Designing a minibinder against UPF0102 protein FD163_1630

The surface that the binder covers on FD163_1630, a UPF0102 protein from Alphaproteobacteria, is a helix rich in aromatic and aliphatic side chains, flanked by a strand and a loop near the C-terminus. Every structure and binding outcome here comes from computation, not experiment.

Target sequence, possibly one domain of the protein: MRSPRPRKSRQSAEKYGRFGEFAAAILLTLSGYQVLEWRKKTFMGELDLVARRGNFLVFVEVKVRKTLDEAQFAISVSQQKRIIKAASLYCHKRHWTQNFTWRYDVVAIAPWRFPRHIIDAFRPIN

Starting binder, 84 residues: DDDDEEELEKMMDEEGEEGKELVELFSKAFKLFKSPSPYFSKEFNKILRKLRRKIRNKPQSFPLLMKLIFILMEDDDDDDDDDD

Structure prediction before any mutation:
């Protein structure tokens, strides 16, 4: 059982996210998406990637872990809510976004595994 | 990172002309990714579109692209995974 090491664990997550974002941007582009924003800062937090394909405007959270399962389950409910709020701020400032269907995806990345793109991974709760 | 750059150069030597072009595009994208970003976002997207076109025109290049991605992810992931 490990003692808490918040600083090291946090730095590791930021490091993995940076290169994971690069890999995700490439894979999304290969899948026909156009990457619009990369590490877009808002008052409510940072959006890893903003992309579009067809009529969808997609906010992509990237998770990199040793296994795809760890990466897929690395996004907490509080993180999901923060991403949705940040996306709302992004769209509020950009009238053109109202013409698109908004979607929230996860890209899970692990070494030597084909990435798992989880489309519509979470939704806002009204 | 010197280890990443050396490995990319080795892969260029091993993959022939088609692979060299792919590795060069990948390397350019990676260097732009590491630079200060606001003025280079459009250039980054240009390179990503070139990568997409090359893979679409020569799909057999896709395994090399995945290998390049995995090399970068392995270099950053292996030393920091102390989770329970």
């Amino acid at each position: 059982m490990r003692s808490p090491r918040p600083r090291k664990s946090r730095q590791s997550a930021e490091k993995y996210g940076r290169f994971g974002e690069f890999a995700a941007a490439i894979l999304l582009t290969l899948s026909g998406y156009q990457v619009l924003e990369w590490r877009k800062k808002t008052f409510m937090g940072e959006l890893d990637l903003v992309a579009r394909r067809g009529n969808f405007l997609v906010f992509v959270e990237v998770k990199v872990r040793k296994t795809l399962d760890e990466a897929q389950f690395a996004i907490s409910v509080s993180q999901q809510k923060r991403i949705i709020k940040a996306a709302s701020l992004y769209c509020h400032k950009r009238h053109w976004t109202q013409n698109f269907t908004w979607r929230y995806d996860v890209v899970a990345i692990a070494p030597w595994r084909f990435p798992r793109h989880i489309i519509d991974a979470f939704r806002p709760i009204n | 990172d010197d280890d990443d750059e050396e490995e990319l150069e080795k892969m260029m030597d091993e993959e022939g002309e088609e692979g060299k072009e792919l590795v060069e595009l990948f390397s350019k994208a990676f260097k732009l990714f590491k630079s200060p970003s606001p003025y280079f976002s459009k250039e980054f997207n240009k390179i990503l579109r070139k990568l997409r076109r090359k893979i679409r025109n020569k799909p057999q290049s896709f395994p090399l692209l995945m290998k390049l991605i995995f090399i970068l992810m392995e270099d950053d992931d292996d030393d920091d995974d102390d989770d329970d």

At the start, binder helices 2, 3 and 4 lie against the target helix from K15 to L30. Helix 3 also reaches the target strand at V35, and helix 4 the loop around target W112. Every substitution is in the binder, and each variant is built on and compared with the running best, initially the starting design.

What happens with N45F/D82N, in helix 3 and the acidic tail?

Result: The variant is predicted to bind worse. Binder N45 hydrogen-bonds to the backbone of target V35, while D82 has no lasting contact. Phenylalanine cannot make that bond and is much bulkier, but the variant cannot be placed reliably, so the cause stays open.

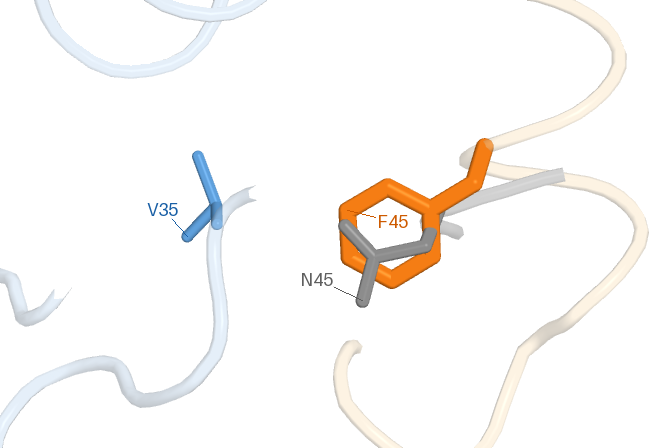
N45F beside target V35, with the old side chain gray, the new one orange and the target blue. The close-ups each come from a single predicted structure, whose polar contacts are dashed; the description keeps to bonds found in a majority of the models.

How does D77A, in helix 4, fare?

Result: Predicted binding is improved. The aspartate only grazes target Y16, whereas alanine rests against it. A small nonpolar group probably suits the aromatic ring better than a carboxylate that prefers water. D77A is carried forward.

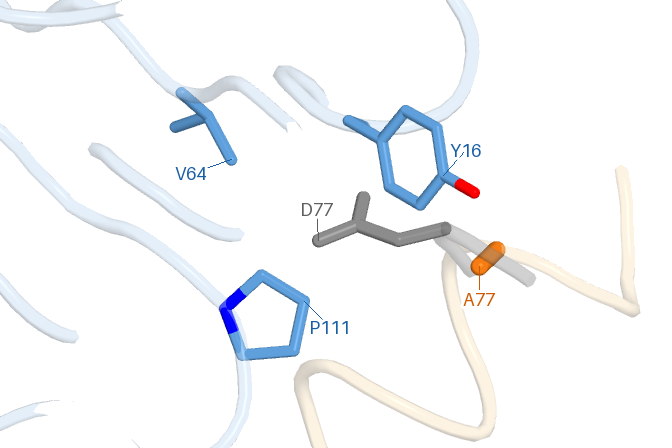
D77A with target Y16, V64 and P111.

What does A29E do in helix 2?

Result: It is expected to reduce affinity sharply. Binder A29 sits against target F22, and with glutamate no dependable pose emerges. A longer, charged side chain is probably hard to fit against that ring.

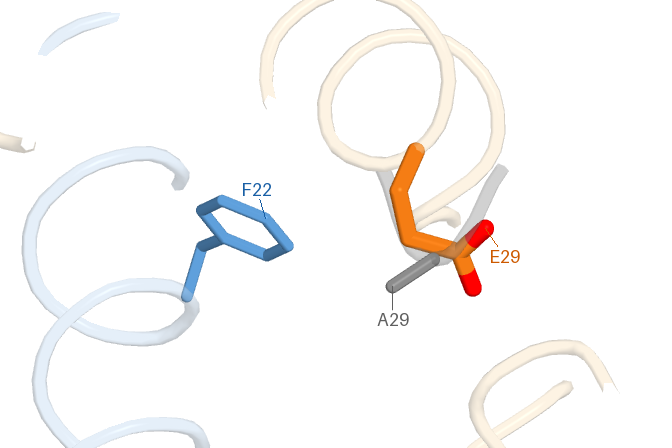
A29E beside target F22.

What about A29Y/F70I, in helices 2 and 4?

Result: This pair is computed to be highly unfavorable. Binder A29 touches target F22, and binder F70 lies on target W112 and R113; the variant's placement is uncertain. Together with A29E, this hints that position 29 has little room, although F70I may contribute.

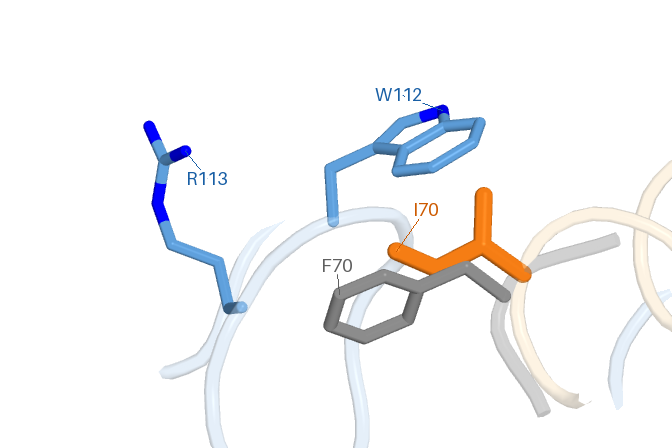
F70I with target W112 and R113, the variant laid onto the earlier pose.

How does S41R, in helix 3, compare?

Result: The variant is predicted to bind better. Serine scarcely reaches target V35 and L36. Arginine lies along target E37 and W38 and forms a salt bridge with E37, while binder F33 gains a backbone hydrogen bond to W38. The added reach and charge seem to outweigh the nearby positive charge of target K40 and the loss of binder F40's contact with W38. S41R joins the running best.

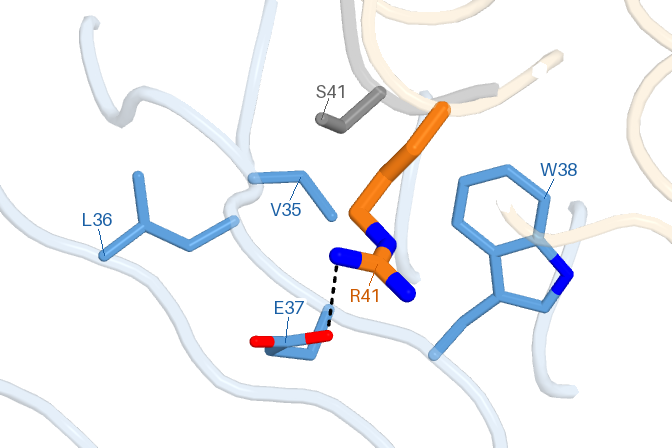
S41R with target V35, L36, E37 and W38.

What follows from F26A/I71L, in helices 2 and 4?

Result: Predicted binding is reduced. Binder F26 covers target F22 and I26, but alanine only brushes F22. L71 makes a faint new contact with target W112. The binder shifts, and its L65 and L72 lose their contacts on the target helix. Removing the large ring is the likelier cause, though it is not tested alone.

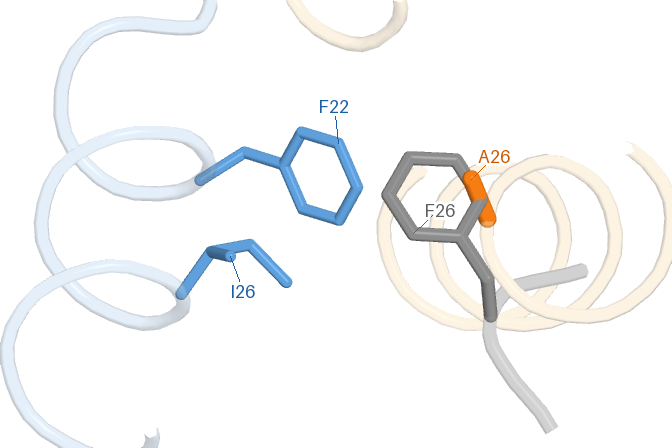
F26A with target F22 and I26.

What is the effect of D4E/N45I, in helices 1 and 3?

Result: Predicted binding is essentially unchanged. Position 4 loses a marginal contact with target W112. I45 trades the hydrogen bond to target V35 for nonpolar contact with V35, L36 and E37, and in the shifted pose binder R41 loses its salt bridge. Gains and losses appear to cancel, and the variant is set aside.

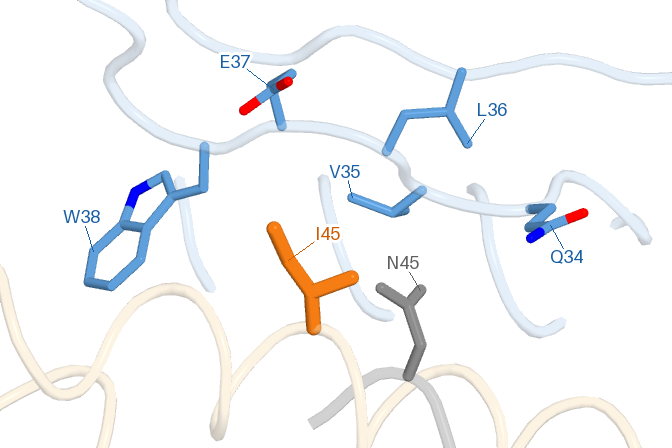
N45I with the target strand from Q34 to W38.

And if N45I is paired with F30M, in helix 2?

Result: The combination is expected to reduce affinity. I45 again lies along target V35 to E37. Binder F30 spans target F19 and F22, whereas methionine reaches only F22. Weaker cover of F19 may be the cost, even though binder K34 now touches it.

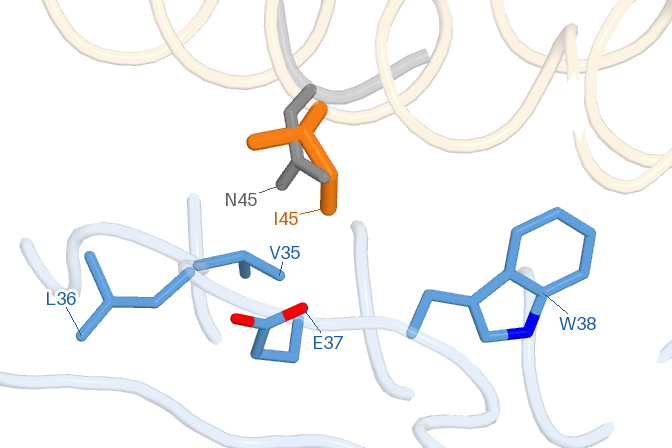
N45I with target V35 to W38, the old binder laid onto the new pose.

What does M66F do in helix 4?

Result: The variant is predicted to bind much worse. Methionine touches target F114, while phenylalanine also meets target I26, L27 and P115. However, the binder moves, and its L48 and R52 lose their packing against target A25 and T29. The rigid ring may act as a wedge, so more contacts at one position need not help the whole interface.

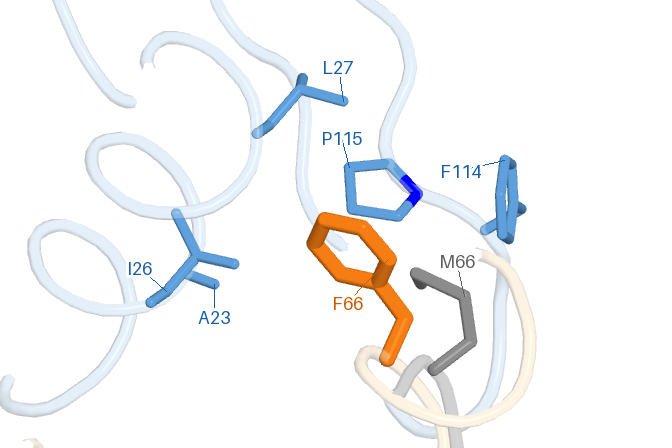
M66F with target A23, I26, L27, F114 and P115, the old binder laid onto the new pose.

How does F26P/E74A, in helices 2 and 4, turn out?

Result: Predicted binding is greatly reduced. Binder F26 normally covers target F22 and I26, and binder E74 lies against target W112. The variant has no trustworthy pose. Proline both removes the ring and tends to break a helix, making it the main suspect, but E74A cannot be ruled out.

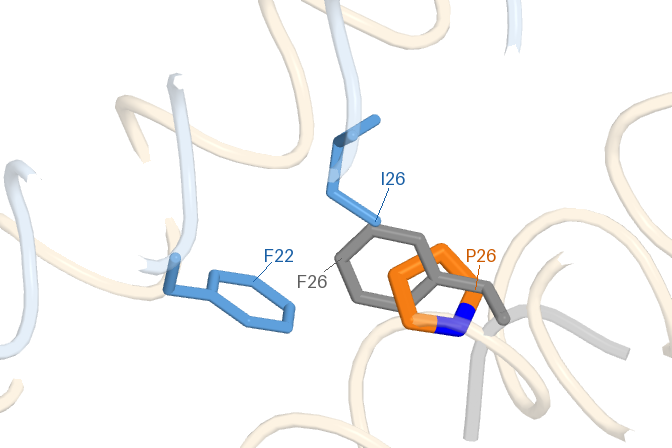
F26P with target F22 and I26.

What does N45I do alone?

Result: It is computed to be about neutral and is not kept. Isoleucine contacts target V35 and E37 in place of the hydrogen bond. As the pose shifts, binder R41 exchanges its salt bridge for a hydrogen bond to the backbone of target R39. Asparagine is evidently replaceable, and the predicted loss with F30M/N45I now points toward F30M.

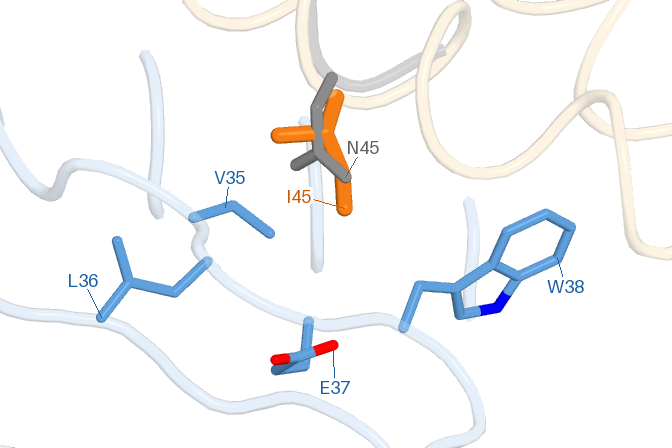
N45I with target V35 to W38, the old binder laid onto the new pose.

Does D80E, in helix 4, change anything?

Result: Predicted binding stays about level, and the running best stands. D80 has no steady partner in the running best, while the longer glutamate forms a salt bridge with target K15. An exposed ion pair at the rim may gain little over contact with water.

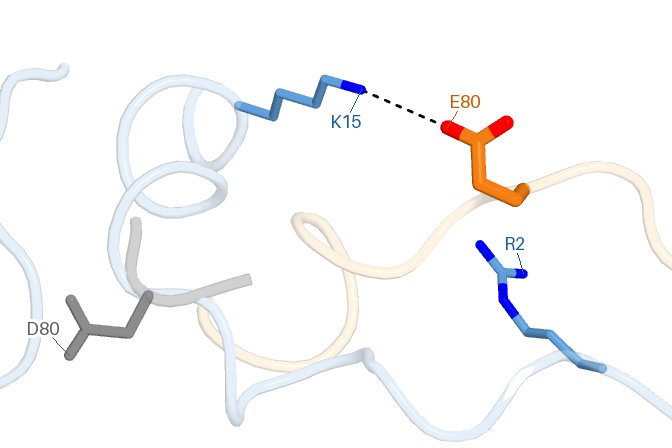
D80E with target R2 and K15, the old binder laid onto the new pose.

What happens with F30S/K34M, both in helix 2?

Result: Affinity is expected to remain much the same, and neither substitution is kept. S30 retains contact with target F22 but loses F19. Position 34, previously unengaged, now rests on target R18 and F19. Methionine may supply nonpolar cover for F19 that lysine supplies poorly in F30M/N45I, though this compensation is only an inference.

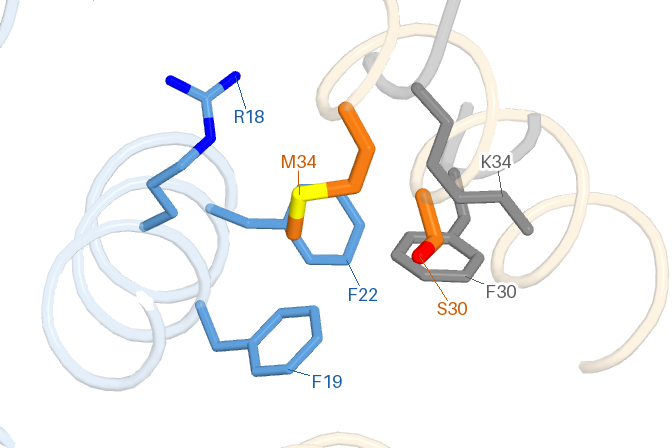
K34M and F30S with target R18, F19 and F22.

How does N45I/K67M, in helices 3 and 4, compare?

Result: The pair is expected to enhance affinity. I45 gives up the hydrogen bond to target V35 and contacts L36. Binder K67 has no stable contact, but methionine settles against target W112, a good match for a flexible nonpolar chain. Since N45I alone is neutral, the gain probably comes from K67M or the combination. Both are carried forward.

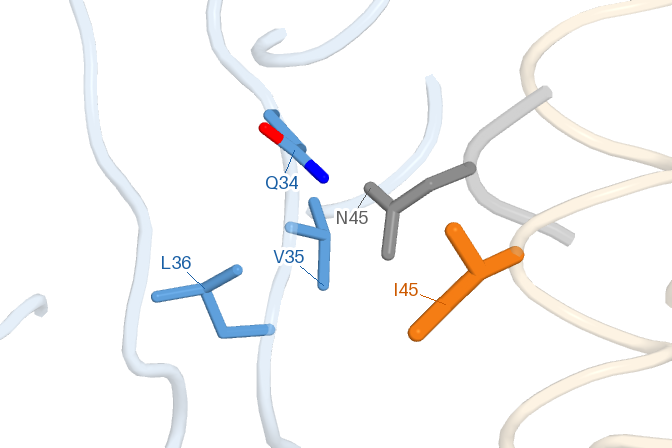
N45I with target Q34, V35 and L36.

What about R41K/L48Q, both in helix 3?

Result: The variant is computed to be strongly unfavorable. Position 41 swaps contact with target W38 for a salt bridge to E37. Binder L48 nestles among target A25, I26, T29 and V35; glutamine hydrogen-bonds to T29 and the V35 backbone but leaves A25 and I26. The pose shifts, and binder F26, F44 and M73 lose contacts on the target helix. The new polar bonds apparently cannot repay the lost packing, though the two substitutions are not separated.

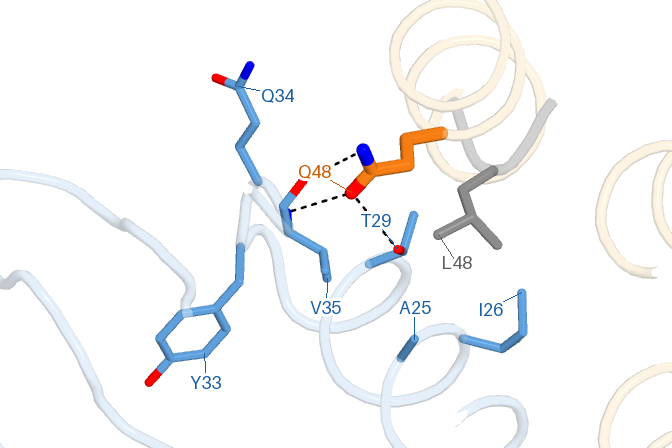
L48Q with target A25, I26, T29, Y33, Q34 and V35.

What is the effect of D1S/F62I, at the N-terminus and in helix 4?

Result: Predicted binding is improved, and both are kept. Position 1 has no persistent contact either way. Binder F62 lies on target L30 and F114, whereas isoleucine only skims L30. The binder shifts: its I45 gains target E37 and its R52 engages target G32 and Q34, while its L48 leaves A25 and I26. The local contacts do not explain the gain, though a smaller side chain may allow better seating.

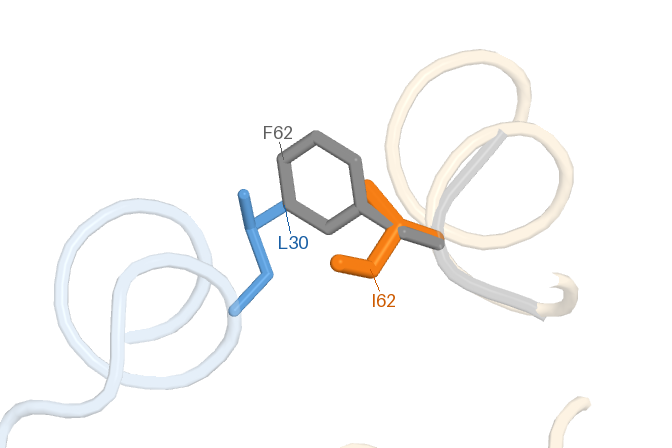
F62I beside target L30, the old binder laid onto the new pose.

This variant is the overall best. It carries D1S/S41R/N45I/F62I/K67M/D77A, has a confidently modelled interface and is predicted to bind far better than the start.

Final binder: SDDDEEELEKMMDEEGEEGKELVELFSKAFKLFKSPSPYFRKEFIKILRKLRRKIRNKPQSIPLLMMLIFILMEDDADDDDDDD

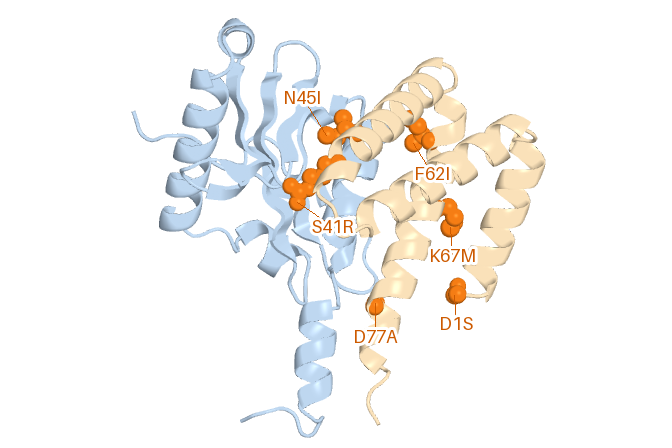
The final complex, with the target pale blue, the binder pale orange and the side chains that differ from the start as orange spheres.

For this target, the predictions favor a nonpolar core around target F19, F22 and I26, supplied by binder F26, F30, F33, F44, I69 and L72. Position 26 appears to need a large hydrophobic side chain and position 29 a small one. Replacing F30 is tolerated when methionine at position 34 covers target F19.

Along the target strand, they favor arginine at binder position 41, which reaches target W38 and the R39 backbone in the final model, without its earlier salt bridge. Leucine suits position 48, and either isoleucine or asparagine serves at 45. Near target Y16 and the W112 loop, they favor alanine at 77 and flexible methionine at 66. Methionine at 67 and isoleucine at 62 come from favorable pairs, but neither is a firm contact in the final model.

The predictions argue against charge or bulk at position 29, an aromatic ring at 66 and, less certainly, alanine or proline at 26 and a polar side chain at 48. An extra salt bridge at the rim brings no computed benefit.